Substitutions in a minibinder against cytochrome c-551

The target was cytochrome c-551 from Pseudomonadota.

Target sequence: MTRTLSIRQALTVAALASATLFSSSAFAFDAAAADATLRREGCFKCHAADRKKDGPTYREVAARYKGKPDAEKRLLTHITTGEKAKFADGHEEDHKIIKTKDVNEIKNAIQWILSL

Starting binder sequence: QRLRRLAGMTQEEEDDYVDDPQNPEDTKLMAQIMRRVEERLRREARAAGEPAEGADFQLAVQAEAKREHMRELKRRAARAA

All structures and binding effects described here were computed, not measured.

The first candidate carried Gln58→Ala and Leu59→Gln in the binder's fourth helix. Gln58 had rested against target Phe29, and Leu59 against target Arg59 and Leu116. After these substitutions, the binder was predicted to hold on about as tightly as the starting design, which was kept. Ala58 only grazed the target, while Gln59 hydrogen-bonded to target Asp50 and Arg59. Polar contacts may have offset the lost packing.

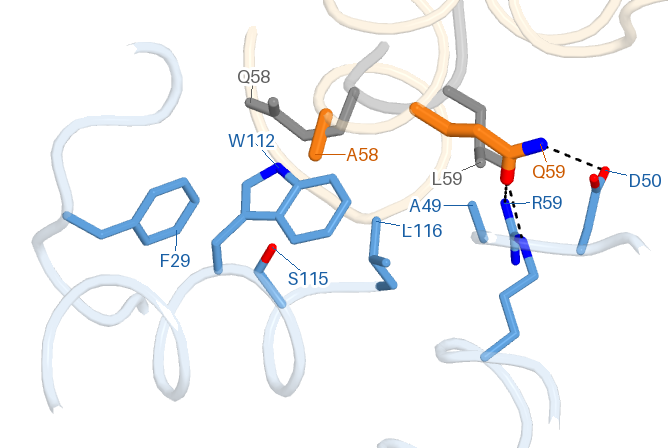
Gln58→Ala and Leu59→Gln near target Phe29, Asp50, Arg59 and Leu116, with old side chains gray, new ones orange and target residues blue. The close-ups each come from a single predicted structure, whose polar contacts are dashed; only those that persist from model to model count as bonds in the text.

The next candidate combined Glu38→Ala in the third helix with Ala55→Ser in the fourth. Glu38 had brushed target Ala31, and Ala55 had touched target Leu116. Predicted affinity was neither gained nor lost, and the starting design stayed. Ala38 had no lasting contact and Ser55 still met Leu116, so little had changed at the interface.

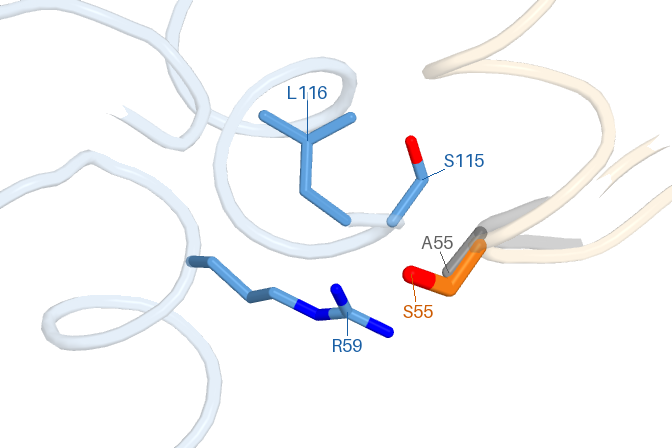
Ala55→Ser beside target Arg59, Ser115 and Leu116.

The same positions then received Glu38→Ile and Ala55→Val, again replacing side chains next to target Ala31 and Leu116. Modelled binding was on a par with the starting design, which was retained. Ile38 barely reached the target. Val55 lay against target Arg59 and Leu116, but binder Leu59 lost both, suggesting that one side chain had simply taken over from another.

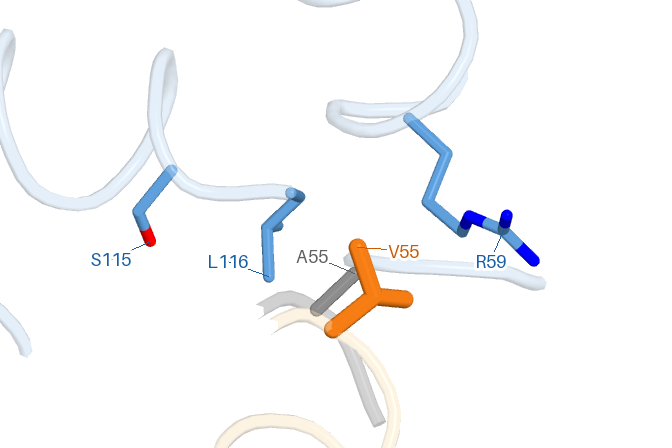
Ala55→Val beside target Arg59, Ser115 and Leu116.

Met34→Pro and Arg35→Lys altered the binder's third helix. Met34 had covered target Ala31, Ala32 and Asp35, while Arg35 had formed a salt bridge with target Asp30 and leaned on Ala32. The binder was predicted to hold on far more loosely than the starting design, and the pair was dropped. No reliable bound arrangement emerged. Proline lacks the backbone hydrogen a helix needs and probably distorted this one, though the shorter lysine may also have contributed.

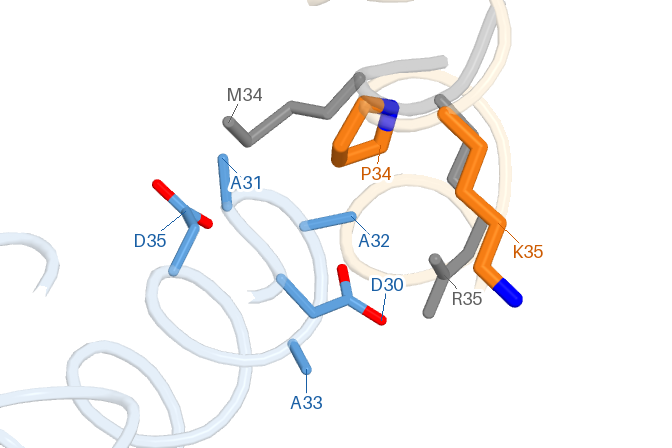
Met34→Pro and Arg35→Lys laid onto the earlier design's pose, near target Asp30, Ala31, Ala32 and Asp35.

Met34→Phe came with Asp56→Glu in the fourth helix. Met34 had sat on target Ala31, Ala32 and Asp35, whereas Asp56 had no steady partner. As a result, predicted affinity was gained, and this became the best design so far. Phe34 covered the same residues, and Glu56 made no lasting contact. In the second helix, binder Gln11 now touched target Arg51, and binder Glu14 reached target Ala48 and Lys53. An aromatic ring plausibly suits the exposed alanines, and glutamate favors helices more than aspartate does, but neither substitution was tested alone.

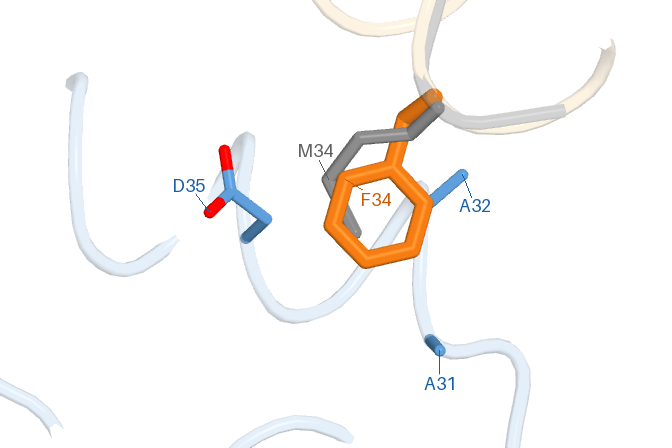
Met34→Phe at target Ala31, Ala32 and Asp35, with the old binder laid onto the new pose.

Gln11→Pro and Gln58→Arg were made on that design, where Gln11 touched target Arg51 and Gln58 touched target Phe29. The computed result was a loss in binding, and both were discarded. Arg58 added hydrogen bonds to target Ser115, but Pro11 hardly met Arg51, and binder Glu14 lost its salt bridge to target Lys53. Proline may have disturbed the second helix enough to outweigh the new bonds.

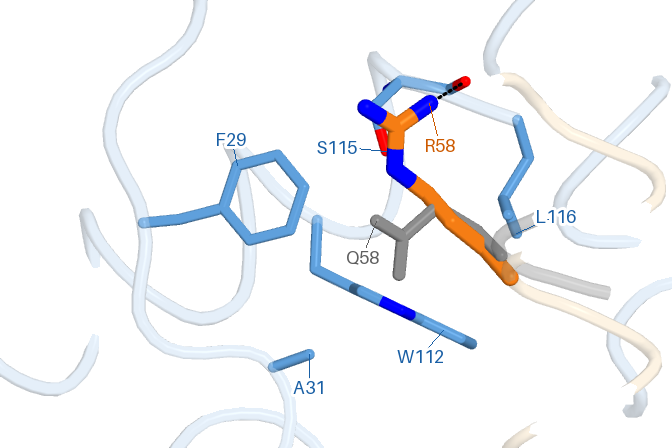
Gln58→Arg near target Phe29, Ser115 and Leu116.

Another candidate paired Glu14→Val with Leu59→Ile. Glu14 had contacted target Ala48 and Arg51 and bridged to Lys53, and Leu59 had lain against target Ala49, Asp50, Arg59 and Leu116. The binder was expected to hold on about as tightly as the best design so far, which stayed in place. Ile59 kept all but Leu116. Val14 had no steady contact, but binder Asp16 formed a salt bridge with target Arg51, so a neighboring acid apparently compensated.

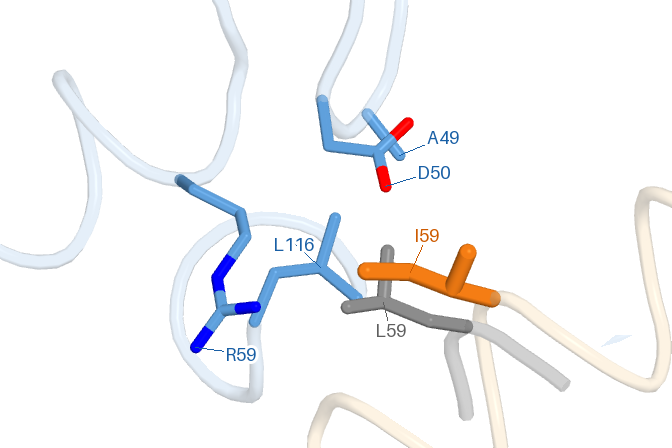
Leu59→Ile among target Ala49, Asp50, Arg59 and Leu116.

Thr10→Phe changed a loop residue that had skimmed target Arg51, and Gln62→Arg a fourth-helix residue that had hydrogen-bonded to target Asp35 and rested on Trp112. Predicted affinity was lost, and the pair was not kept. Phe10 found no steady partner. Arg62 bridged to Asp35 and touched target Phe44 and Trp112, while binder Glu14 lost contacts. The larger side chain at 62 may have shifted the binder, although Phe10 could also have been responsible.

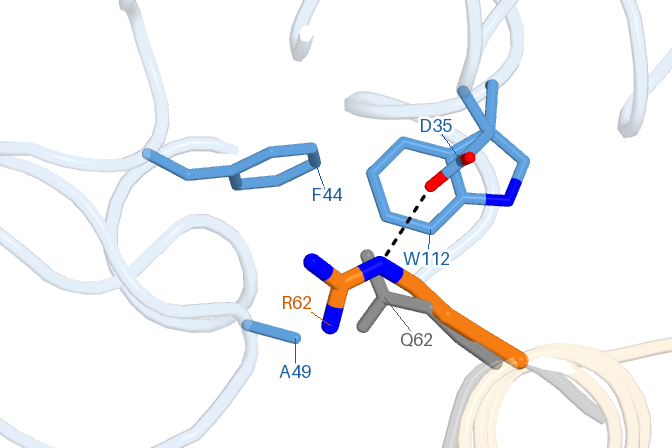
Gln62→Arg near target Asp35, Phe44 and Trp112.

Met30→His and Ala52→Ile came next. Met30, in the third helix, had lain along target Arg39, and Ala52 sat in a loop without steady target contact. Modelled binding fell below that of the best design so far, so neither was adopted. His30 hydrogen-bonded to target Asp35 and Arg39, Ile52 stayed off the target, and binder Gln11 and Glu14 lost touch with target Arg51. The contacts did not clearly explain the loss.

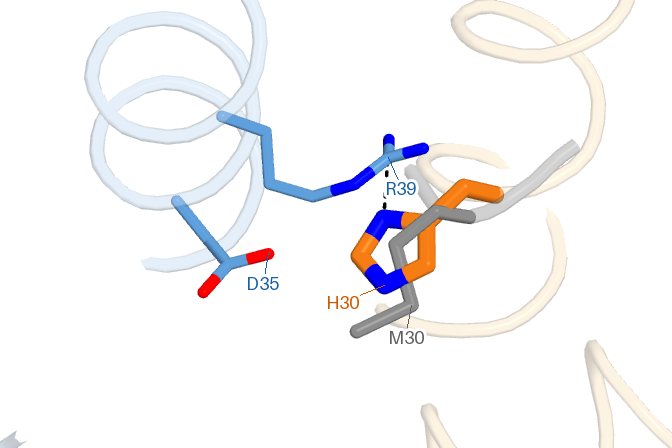
Met30→His beside target Asp35 and Arg39.

Gln11→Ile and Arg35→Trp replaced the glutamine on target Arg51 and the arginine paired with target Asp30. The binder was predicted to hold on much more loosely than the best design so far, and the candidate was set aside. Ile11 only grazed Arg51, and Trp35 only grazed target Ala32. Tryptophan cannot supply the charge that Asp30 had paired with, a likely cause, though it was not separated from the change at 11.

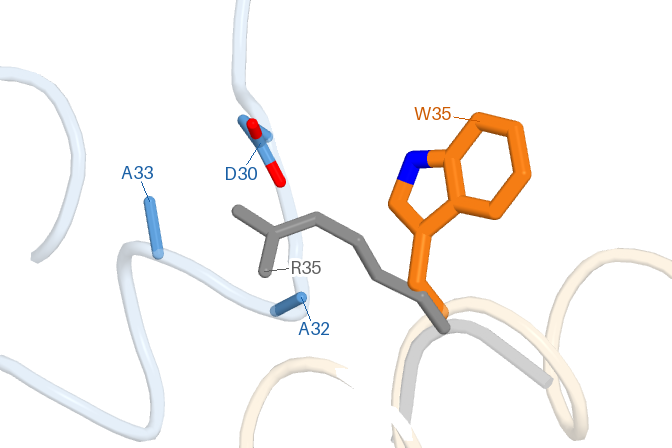
Arg35→Trp near target Asp30, Ala32 and Ala33.

Gln22→Trp was combined with Phe34→Asp. Gln22, in a loop, had hydrogen-bonded to the backbone of target Arg40, and Phe34 had covered target Ala31, Ala32 and Asp35. A great deal of predicted affinity was lost, and both were rejected. The complex could not be modelled with confidence. Asp34 would have put a negative charge against two alanines and another aspartate, and the bulky tryptophan may have fitted poorly as well.

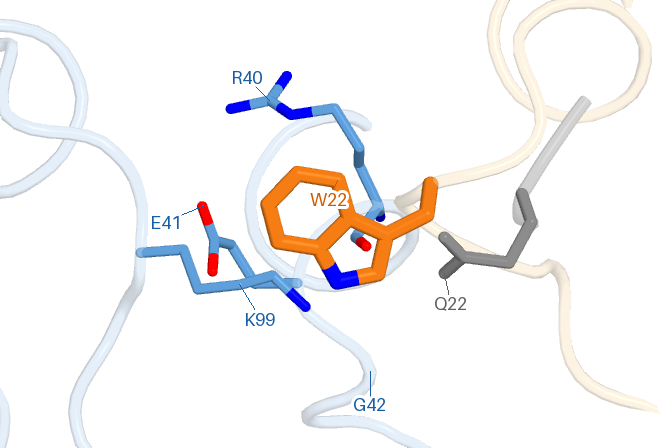
Gln22→Trp laid onto the earlier design's pose, near target Arg40, Glu41 and Gly42.

Phe34→Asn and Arg35→Glu replaced the ring over target Ala31, Ala32 and Asp35 and the partner of target Asp30. The computed result was a large loss in binding relative to the best design so far, which was kept. Asn34 touched only Ala32, and Glu35 placed its negative charge near Asp30. Reduced nonpolar cover and charge repulsion probably both counted.

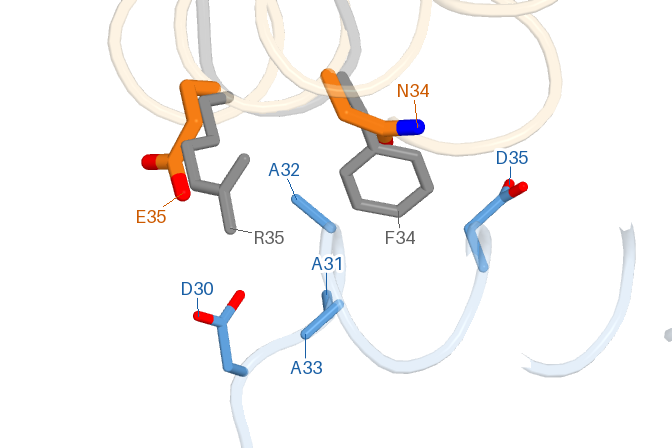
Phe34→Asn and Arg35→Glu facing target Asp30, Ala31, Ala32 and Asp35.

Leu59→Phe and Gln62→Phe put two rings on the fourth helix. Leu59 had touched target Ala49, Asp50, Arg59 and Leu116, and Gln62 had met target Asp35 and Trp112. The binder was expected to hold on far more loosely than the best design so far, and the pair went no further. Phe59 kept the leucine's partners, while Phe62 touched target Phe44, Ala49 and Trp112 but could not hydrogen-bond to Asp35. The rings may have been too bulky for this partly charged surface.

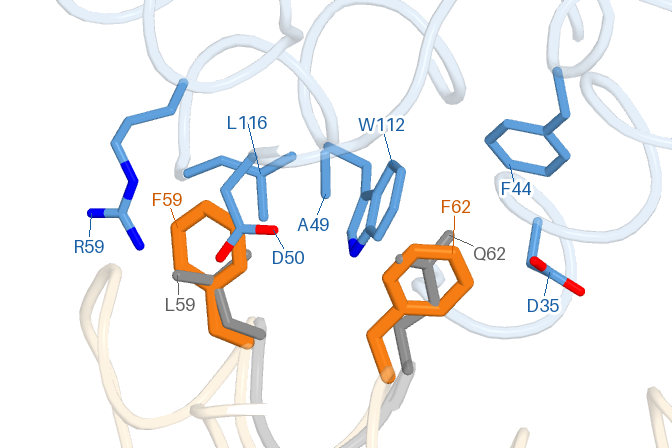
Leu59→Phe and Gln62→Phe near target Asp35, Phe44, Asp50, Arg59 and Trp112.

Pro21→Leu was tried with Phe34→Met, a return to the original residue. Pro21, in the loop after the second helix, had touched target Arg39, and Phe34 had covered target Ala31, Ala32 and Asp35. Predicted affinity was gained, making this the best design so far, with Glu56 carried along. Met34 covered the same patch, and the backbone of Leu21 hydrogen-bonded to Arg39. Binder Asp16 bridged to target Arg51 and Lys53, while binder Gln11 and Glu14 lost contacts. Removing proline may have let the loop settle differently, though the two effects were not separated.

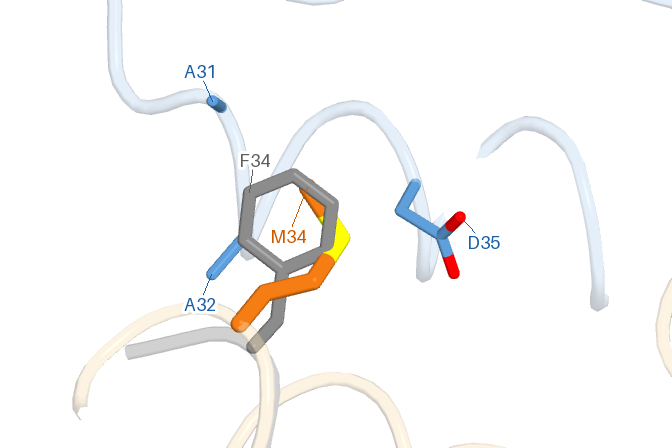
Phe34→Met at target Ala31, Ala32 and Asp35.

On the new design, Gln58→Ala and Leu59→Ala shortened side chains that had met target Phe29 and target Asp50, Arg59 and Leu116, respectively. Modelled binding matched that of the best design so far, which was retained. Both alanines made only glancing contact, and binder Gln62 gained a hydrogen bond to target Asp35. The original side chains apparently contributed little.

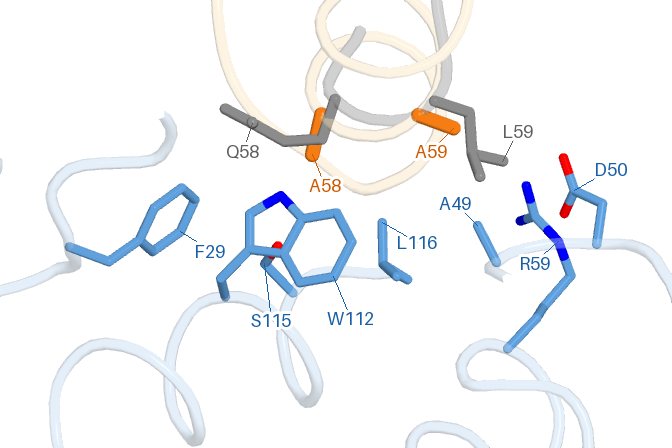
Gln58→Ala and Leu59→Ala near target Phe29, Asp50, Arg59 and Leu116.

Asp20→Asn changed a second-helix residue with a backbone hydrogen bond to target Lys45, and Thr27→Ile a third-helix residue on target Ala36. The binder was predicted to hold on about as tightly as before, and neither was carried forward. Ile27 also reached target Arg39 and Arg40, but Asn20 and binder Leu21 lost their backbone bonds. The gains and losses may have cancelled.

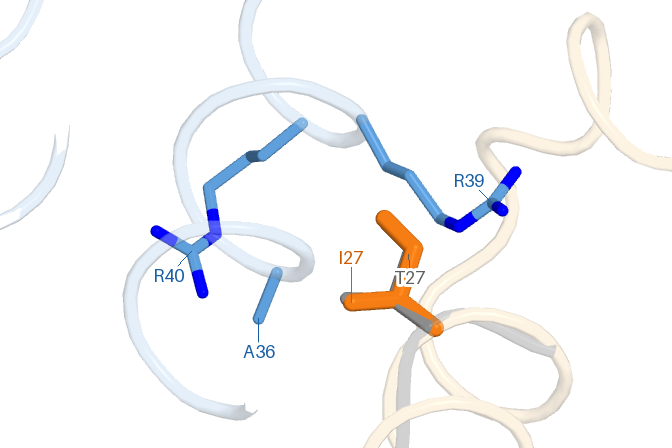
Thr27→Ile beside target Ala36, Arg39 and Arg40.

Asp15→Leu, at a second-helix position with no steady target contact, accompanied Gln58→Asn, next to target Phe29. Predicted affinity was neither gained nor lost, and the best design so far stood. Leu15 stayed off the target, and Asn58 kept Phe29 and hydrogen-bonded to target Ser115. Binder Asp16 lost its bridge to target Lys53, perhaps balancing that gain.

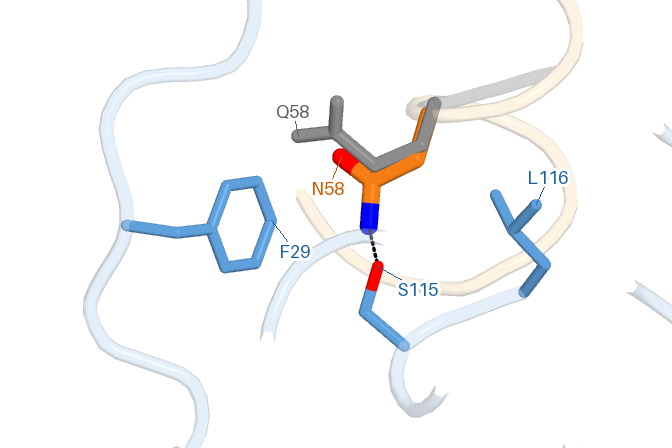
Gln58→Asn near target Phe29, Ser115 and Leu116, with the old binder laid onto the new pose.

The best design overall came from the candidate with Pro21→Leu and Phe34→Met, and differed from the start only by Pro21→Leu and Asp56→Glu. It was predicted to bind better than the starting design, with a confidently modelled interface.

Final binder sequence: QRLRRLAGMTQEEEDDYVDDLQNPEDTKLMAQIMRRVEERLRREARAAGEPAEGAEFQLAVQAEAKREHMRELKRRAARAA

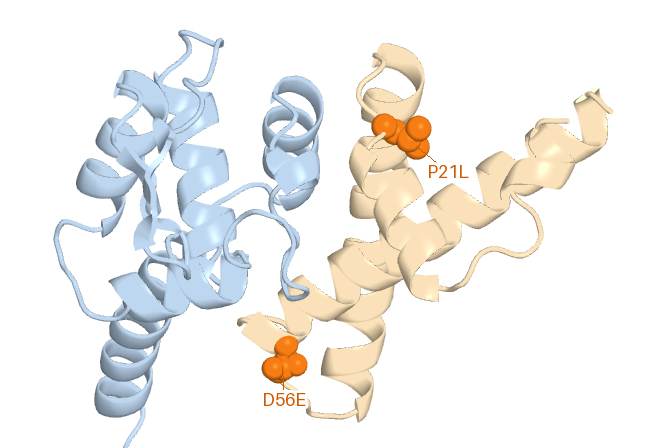
The whole final complex, with the target pale blue, the binder pale orange and the side chains that differ from the start as orange spheres.

The predictions favored a large nonpolar side chain, methionine or phenylalanine, at binder position 34 over target Ala31 and Ala32, and arginine at 35 opposite target Asp30. Every candidate with proline, aspartate or asparagine at 34, or without Arg35, fared far worse, although these substitutions always came in pairs. The predictions also favored acidic residues on the second helix, such as Asp16 and Asp19, facing target Arg51 and Lys53. The best design had leucine rather than proline at 21, within a stretch whose backbone hydrogen-bonded to target Arg39 and Lys45.

On the fourth helix, the predictions favored keeping glutamine at 62 beside target Trp112, while positions 55, 58 and 59 tolerated several small or medium side chains. They argued against proline within helices, an acid facing target Asp30, arginine at 62, and paired aromatic rings at 59 and 62.